# Fitting a helical minibinder to a limpet CARD protein

The starting design is a 63-residue minibinder that lies against the helices of its target, a CARD domain-containing protein from the limpet *Patella caerulea*. Every structure and binding shift described here comes from computation, and none has been measured.

Target sequence, possibly one domain of the protein: MATEDERSRGRMNDSDYDVIQRNTPYLREQLIGKDIVDIMFAKHIINRDQVVEVDKQMKKSRPEGIRVLLGFLMDSGGVNAMEPFIECLNDAGFKHVADKLKRDRQVTADAKYVD

Starting binder: SLAQPLRDELEVVRRILRLYERLLRIYEANGGRISPESYARFRAGIRAERARENELERLIAAA

The two are predicted to dock like this:
């Protein structure tokens, strides 16, 4: 019940969801450290309980912690969560990751508007 | 134990406070790289996390 209320922010839109899903192996490899998690909290993409859960999972397995983080982003970060997520990546020092997601996002968007 | 979830949360709160302090130092060094609205939001966030830190410390001490 509380978990479902915490998801009121909403699921990421389908296009951006797909971009994150396709890039999950890359993101699991590239996202090291906890700054990205904490910045996502500071930008209101995830709440404190979600940070605690990601932190717990990262102590067991860093790649699994990142997978859990991406799940929260995609399922409850909000329809337009990609924009603040890209900002978080830049703020956390992952500009190369942010740039890749921007490119893949644009490719996906261009494919949608083919005349 | 029941105190362990409180300690886990306290660790997160303290880490976020250190992050906020680092971000503010970057803002000050770069002459307002963060907009005034974002700066105010960070300051409000710091106040909220300090309040939570104090509450957690009280709860852990009472455990």
């Amino acid at each position: 019940m509380a978990t479902e209320d915490e998801r009121s922010r909403g699921r990421m839109n389908d296009s951006d969801y797909d971009v994150i899903q396709r890039n999950t192996p890359y993101l699991r490899e590239q996202l090291i450290g906890k700054d990205i998690v904490d910045i996502m909290f500071a930008k209101h993409i995830i709440n404190r309980d979600q940070v605690v859960e990601v932190d717990k999972q990262m102590k067991k397995s860093r790649p699994e912690g990142i997978r859990v983080l991406l799940g929260f982003l995609m399922d409850s970060g909000g329809v337009n969560a990609m924009e603040p997520f890209i900002e978080c990546l830049n703020d956390a020092g992952f500009k190369h990751v942010a740039d890749k997601l921007k490119r893949d996002r644009q490719v996906t968007a261009d494919a949608k508007y083919v005349d | 134990s029941l105190a362990q979830p409180l300690r886990d949360e306290l660790e997160v709160v303290r880490r976020i406070l250190r992050l906020y302090e680092r971000l503010l130092r970057i803002y000050e060094a770069n002459g307002g790289r963060i907009s005034p609205e974002s700066y105010a939001r960070f300051r409000a966030g710091i106040r909220a996390e300090r309040a939570r830190e104090n509450e957690l410390e009280r709860l852990i001490a009472a455990a």

The binder's first helix makes most of the contacts. Its V12, I16, L19 and Y20 rest on a target surface that includes I39, F41, A42, V51 and V52, with salt bridges around them. The second helix adds contacts near the target's R48. This design is our first lead, and each mutant is built on and compared with the current lead.

## The charged rim and the first helix

Which way, if any, does E9Q+E11K+R33I move binding? The binder's E9 forms a salt bridge with the target's R48 and touches V52. E11 pairs with the target's K59 near D55, while R33, in the loop, has no steady partner.

Downward, the model predicts. It cannot place the mutant reliably, so there are no new contacts to read. Removing two salt bridges is a plausible cause, but the three changes cannot be separated.

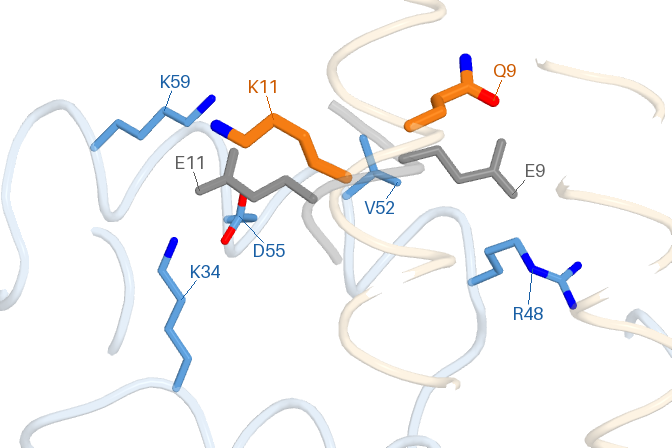
E9Q and E11K near the target's R48, D55 and K59, with old side chains gray, new ones orange and target residues blue, as in every close-up. In every panel, a dashed line is a polar contact in that particular model; a bond that most other predictions lack is treated as absent in the text.

What happens with R52Q? The binder's R52, on the second helix, lies against the target's R48 although both are positive.

Predicted binding decreases, and the pose becomes uncertain. Arginines can stack despite their charge, so the shorter glutamine may give up useful packing.

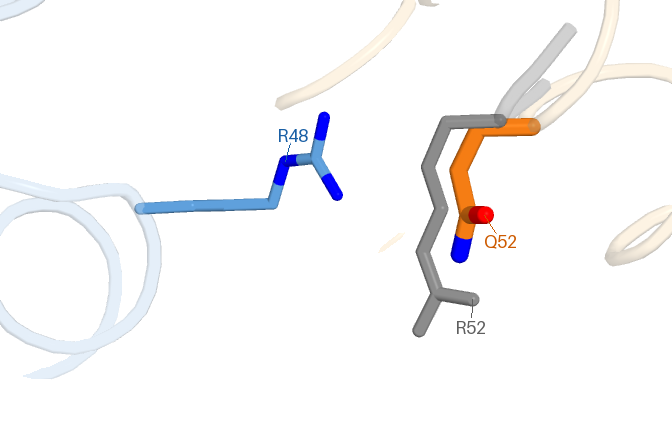
R52Q beside the target's R48.

Is E9Q+R41F+E49N a help, a hindrance or neither? The binder's E9 and E49 both pair with the target's R48, and E49 also touches the target's F41. The binder's R41 has no steady contact.

A large hindrance in the prediction, with no dependable pose. The target's R48 loses both acidic partners, a likely cost, though the added phenylalanine may contribute too.

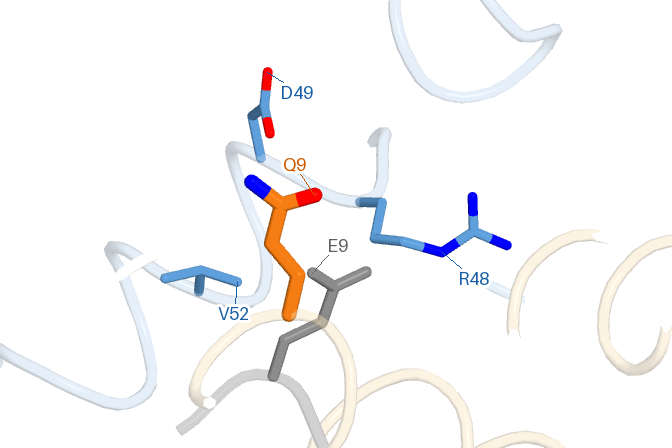
E9Q near the target's R48, D49 and V52.

Where does V13I+I16L+L19K take binding? The binder's V13 only grazes the target's R48, while I16 rests on D38 and F41, and L19 on D38 and I39.

Sharply downward, by the model's estimate, and no clear pose emerges. Lysine may suit the greasy I39 poorly, or leucine may fit differently from isoleucine. This mutant cannot tell us which.

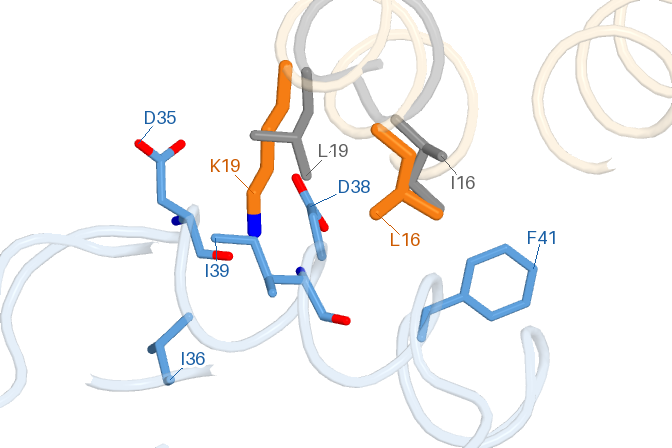
L19K and I16L, overlaid on the earlier pose, near the target's D38, I39 and F41.

Suppose we introduce R22F, replacing the binder arginine that pairs with the target's D35. What happens?

Predicted binding stays about where it is. F22 finds no steady partner, and the binder's I16 loses touch with the target's D38. The salt bridge seems dispensable, perhaps because water competes for it at the edge of the interface. The lead keeps R22.

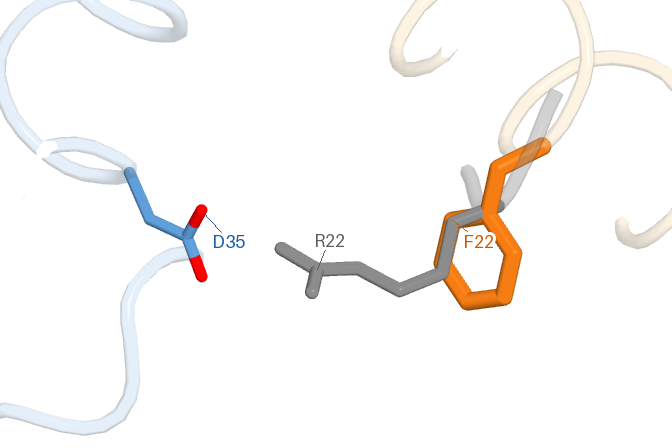
R22F beside the target's D35.

What is the verdict on E9Q alone, at the binder residue that touches the target's R48 and V52?

A hindrance, according to the model, which no longer settles on a pose. Glutamine is nearly the size of glutamate but neutral, so the charge facing R48 probably matters.

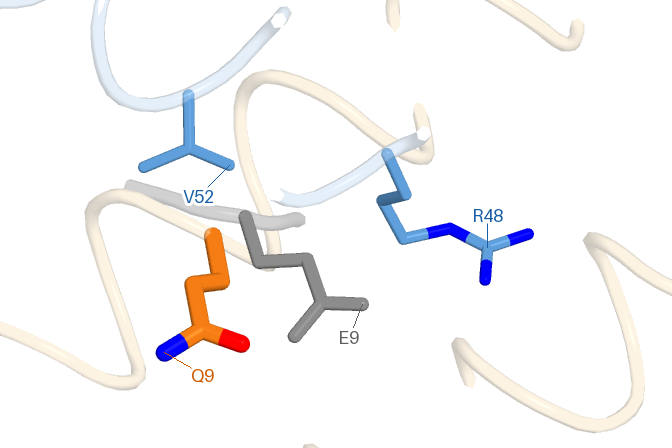
E9Q beside the target's R48 and V52.

## The second helix and its neighbors

In which direction does A3E+F42Y+I46F move binding? None of these three binder residues has a steady target contact.

Strongly upward in the prediction, and this mutant becomes the current lead. Y42 packs against the target's A42 and D91 and forms a hydrogen bond with D91, while E3 and F46 make no steady contact. The binder's L19 now reaches the target's D35, L23 reaches I39, and R33 bonds to the backbone of N90, though V12 and R15 give up some packing. The tyrosine hydroxyl is an appealing explanation, but the gain belongs to all three changes together.

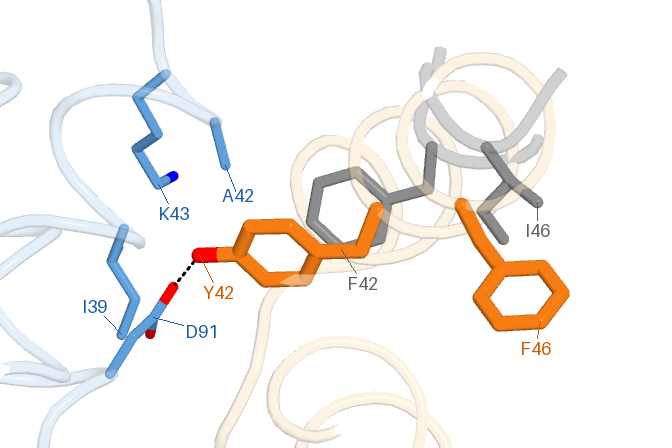
F42Y and I46F, with the target's I39, A42, K43 and D91.

What happens with R41W? In the current lead, the binder's R41 lies against the target's K43 and forms a hydrogen bond with H44.

Predicted binding falls steeply. W41 touches H44 but loses both the hydrogen bond and the K43 contact, and small gains at the binder's R33 and Y42 do not compensate. A bulky ring probably suits this polar spot badly.

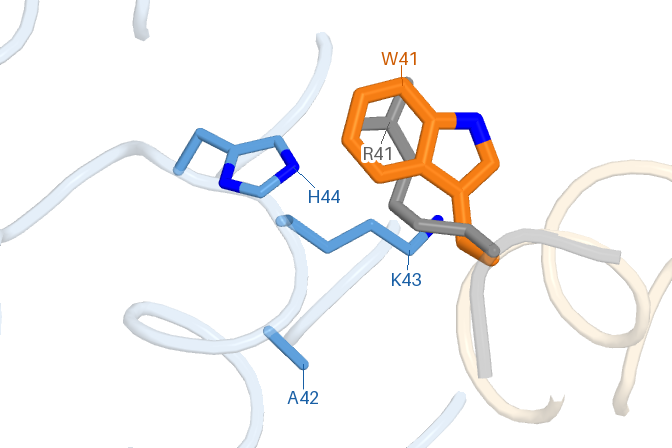
R41W near the target's A42, K43 and H44.

Does I16M+Y20E+A48V help, hinder or do neither? The binder's I16 sits on the target's D38 and F41, Y20 covers A42, and A48 has no steady partner.

It hinders greatly, the model says. M16 keeps the old contacts and adds the target's A42, which E20 hardly reaches, and V48 stays clear. Trading an aromatic cover for a charge may be the problem, though no change is isolated.

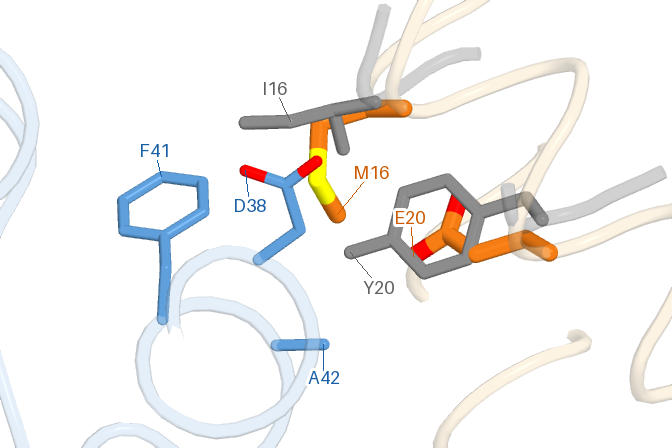
I16M and Y20E, with the target's D38, F41 and A42.

Which way does R15H move binding? The binder's R15 lies along the target's K34, a like charge, and forms salt bridges with D38 and D55.

Far downward in the calculation, leaving no trustworthy pose. Histidine is shorter and mostly neutral, so it probably cannot serve both aspartates.

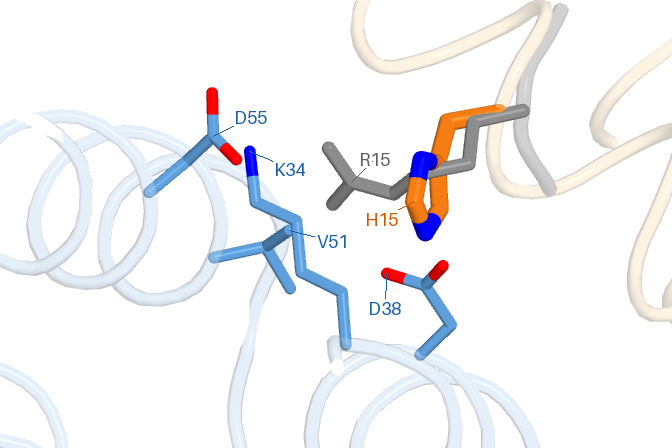
R15H, overlaid on the earlier pose, among the target's K34, D38, V51 and D55.

## Around the binder's loop

What if we introduce I34Y? The binder's I34 sits in the loop and touches the target's D91.

Predicted binding drops a long way. Y34 makes no steady contact, and its neighbor R33 loses its hydrogen bonds to the target's backbone at N90 and D91. The binder's V12 regains the target's V52 at the other end. The larger ring may disturb how the loop sits.

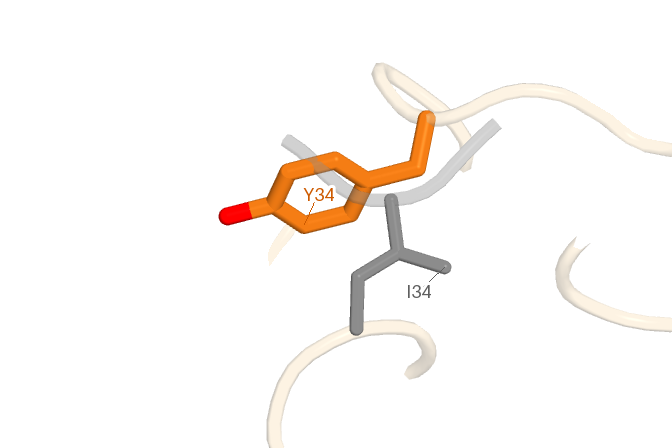
I34Y, with the old binder overlaid on the new pose and no target residue close enough to draw.

Is R41E a help, a hindrance or neither? It reverses the charge of the binder residue touching the target's K43 and H44.

A help, the model predicts, and R41E joins the current lead. E41 forms a salt bridge with K43 and gives up the H44 bond. Offering that lysine an opposite charge, which neither arginine nor tryptophan does, is the likely benefit.

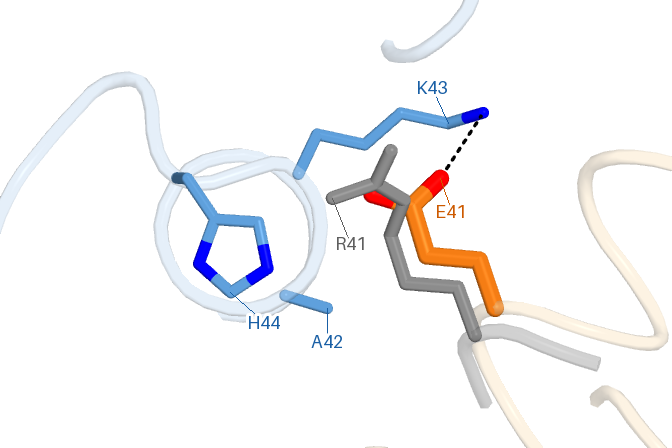
R41E near the target's A42, K43 and H44.

In what direction does N30G move binding? The binder's N30 is a loop residue with no steady target contact.

Upward in the prediction, so the current lead takes this change too. G30 has no partner either, and the binder's R33 and I34 stop packing on the target's D91, so contacts do not explain the gain. Glycine permits unusual backbone angles and may let the loop turn more comfortably.

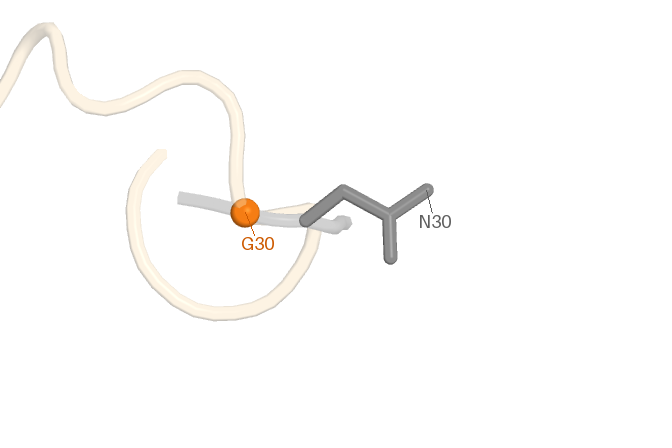
N30G, with no target residue close enough to draw.

## Along the face of the first helix

What happens with I16T? The binder's I16 packs against the target's D38 and F41 near the middle of the interface.

Computed binding decreases sharply, and the model cannot place the binder with confidence. Threonine branches like isoleucine but is smaller and polar, so it probably covers the target's F41 poorly.

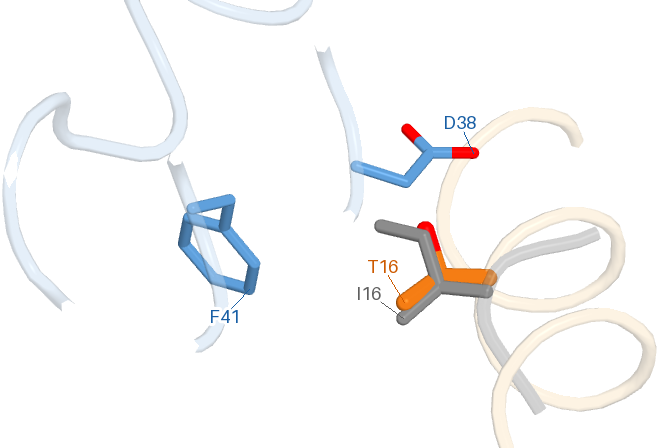
I16T beside the target's D38 and F41.

How should we judge L23A, which shortens the binder residue resting on the target's I39?

As a major hindrance, on the model's account. The binder adopts a different pose, with A23 against the target's F41 and A42. Leucine's bulk on I39 may help hold the helix in position.

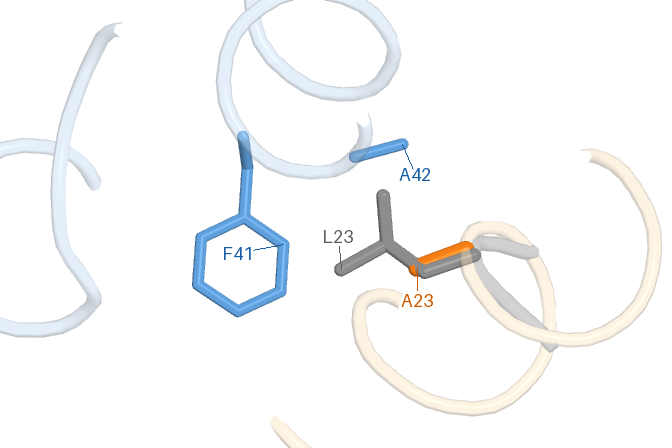
L23A near the target's F41 and A42, with the old binder overlaid on the new pose.

Where does R15Y send binding? The binder's R15 still touches the target's K34 and links D38 with D55.

Steeply downward, the model predicts. Y15 forms a hydrogen bond with K34 and packs on V52 and D55, but both of its predecessor's salt bridges are gone. The binder's L19 and Y20 now touch the target's F41, and R22 pairs with D38, while I16 leaves D38 and L19 leaves D35 and I39. As with histidine, these aspartates seem to need a long, positive partner.

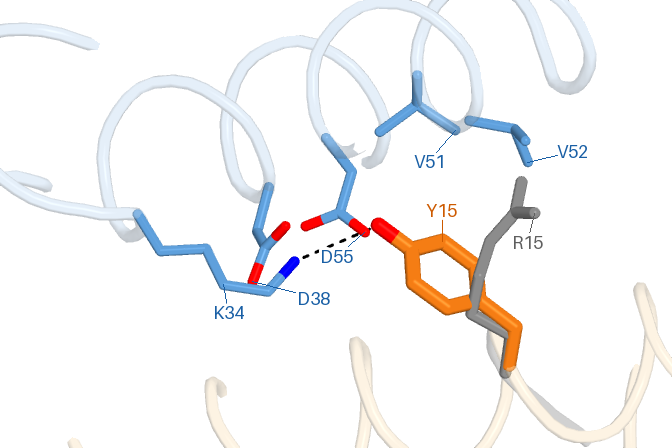
R15Y among the target's K34, D38, V52 and D55, with the old binder overlaid on the new pose.

What happens if we introduce E9G+R15N+R52S? The binder's E9 pairs with the target's R48, R15 pairs with D38 and D55, and R52 sits near R48.

Predicted binding falls heavily, with no reliable pose. Their shares are unknown, but the result agrees with the losses from single changes at each of these positions.

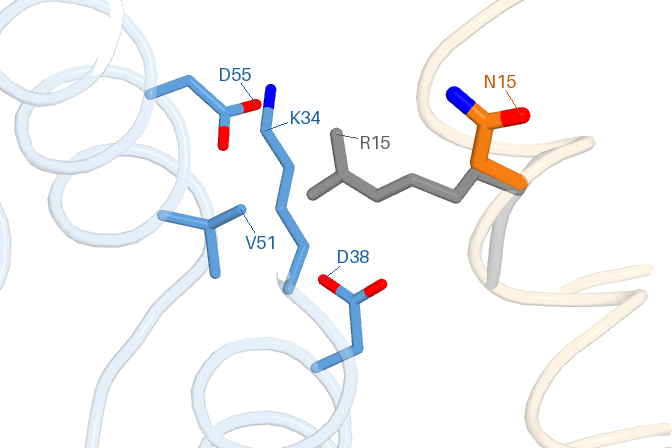
R15N, overlaid on the earlier pose, among the target's K34, D38, V51 and D55.

## What this target wants

The best design carries A3E+N30G+R41E+F42Y+I46F. It has a confidently modelled interface and is predicted to bind far better than the start.

Its sequence: SLEQPLRDELEVVRRILRLYERLLRIYEAGGGRISPESYAEYRAGFRAERARENELERLIAAA

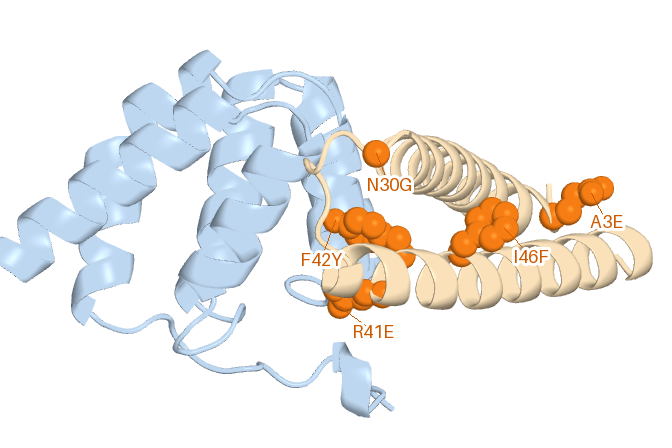
The final complex, with the target pale blue, the binder pale orange and side chains that differ from the start as orange spheres.

The predictions favor a hydrophobic strip on the binder's first helix, with I16 on the target's F41 and L23 on I39. The binder's L19 and Y20 complete it, though they change only in combinations here.

Around that strip, the model prefers arginine at binder position 15 for the target's D38 and D55, and glutamates at 9 and 41 for R48 and K43. The binder's E49 also pairs with R48, and R52 is worth keeping despite its like charge. Position 22 tolerates losing its salt bridge.

Toward the target's N90 and D91, the favored binder has hydrogen bonds from R33 and Y42, with glycine at 30 and isoleucine at 34 in the loop. Y42 comes with E3 and F46, so its own contribution remains unknown.

The predictions argue against shrinking the hydrophobic strip or making it polar, neutralizing binder positions 9, 15 or 52, and putting tyrosine at 34 or tryptophan at 41.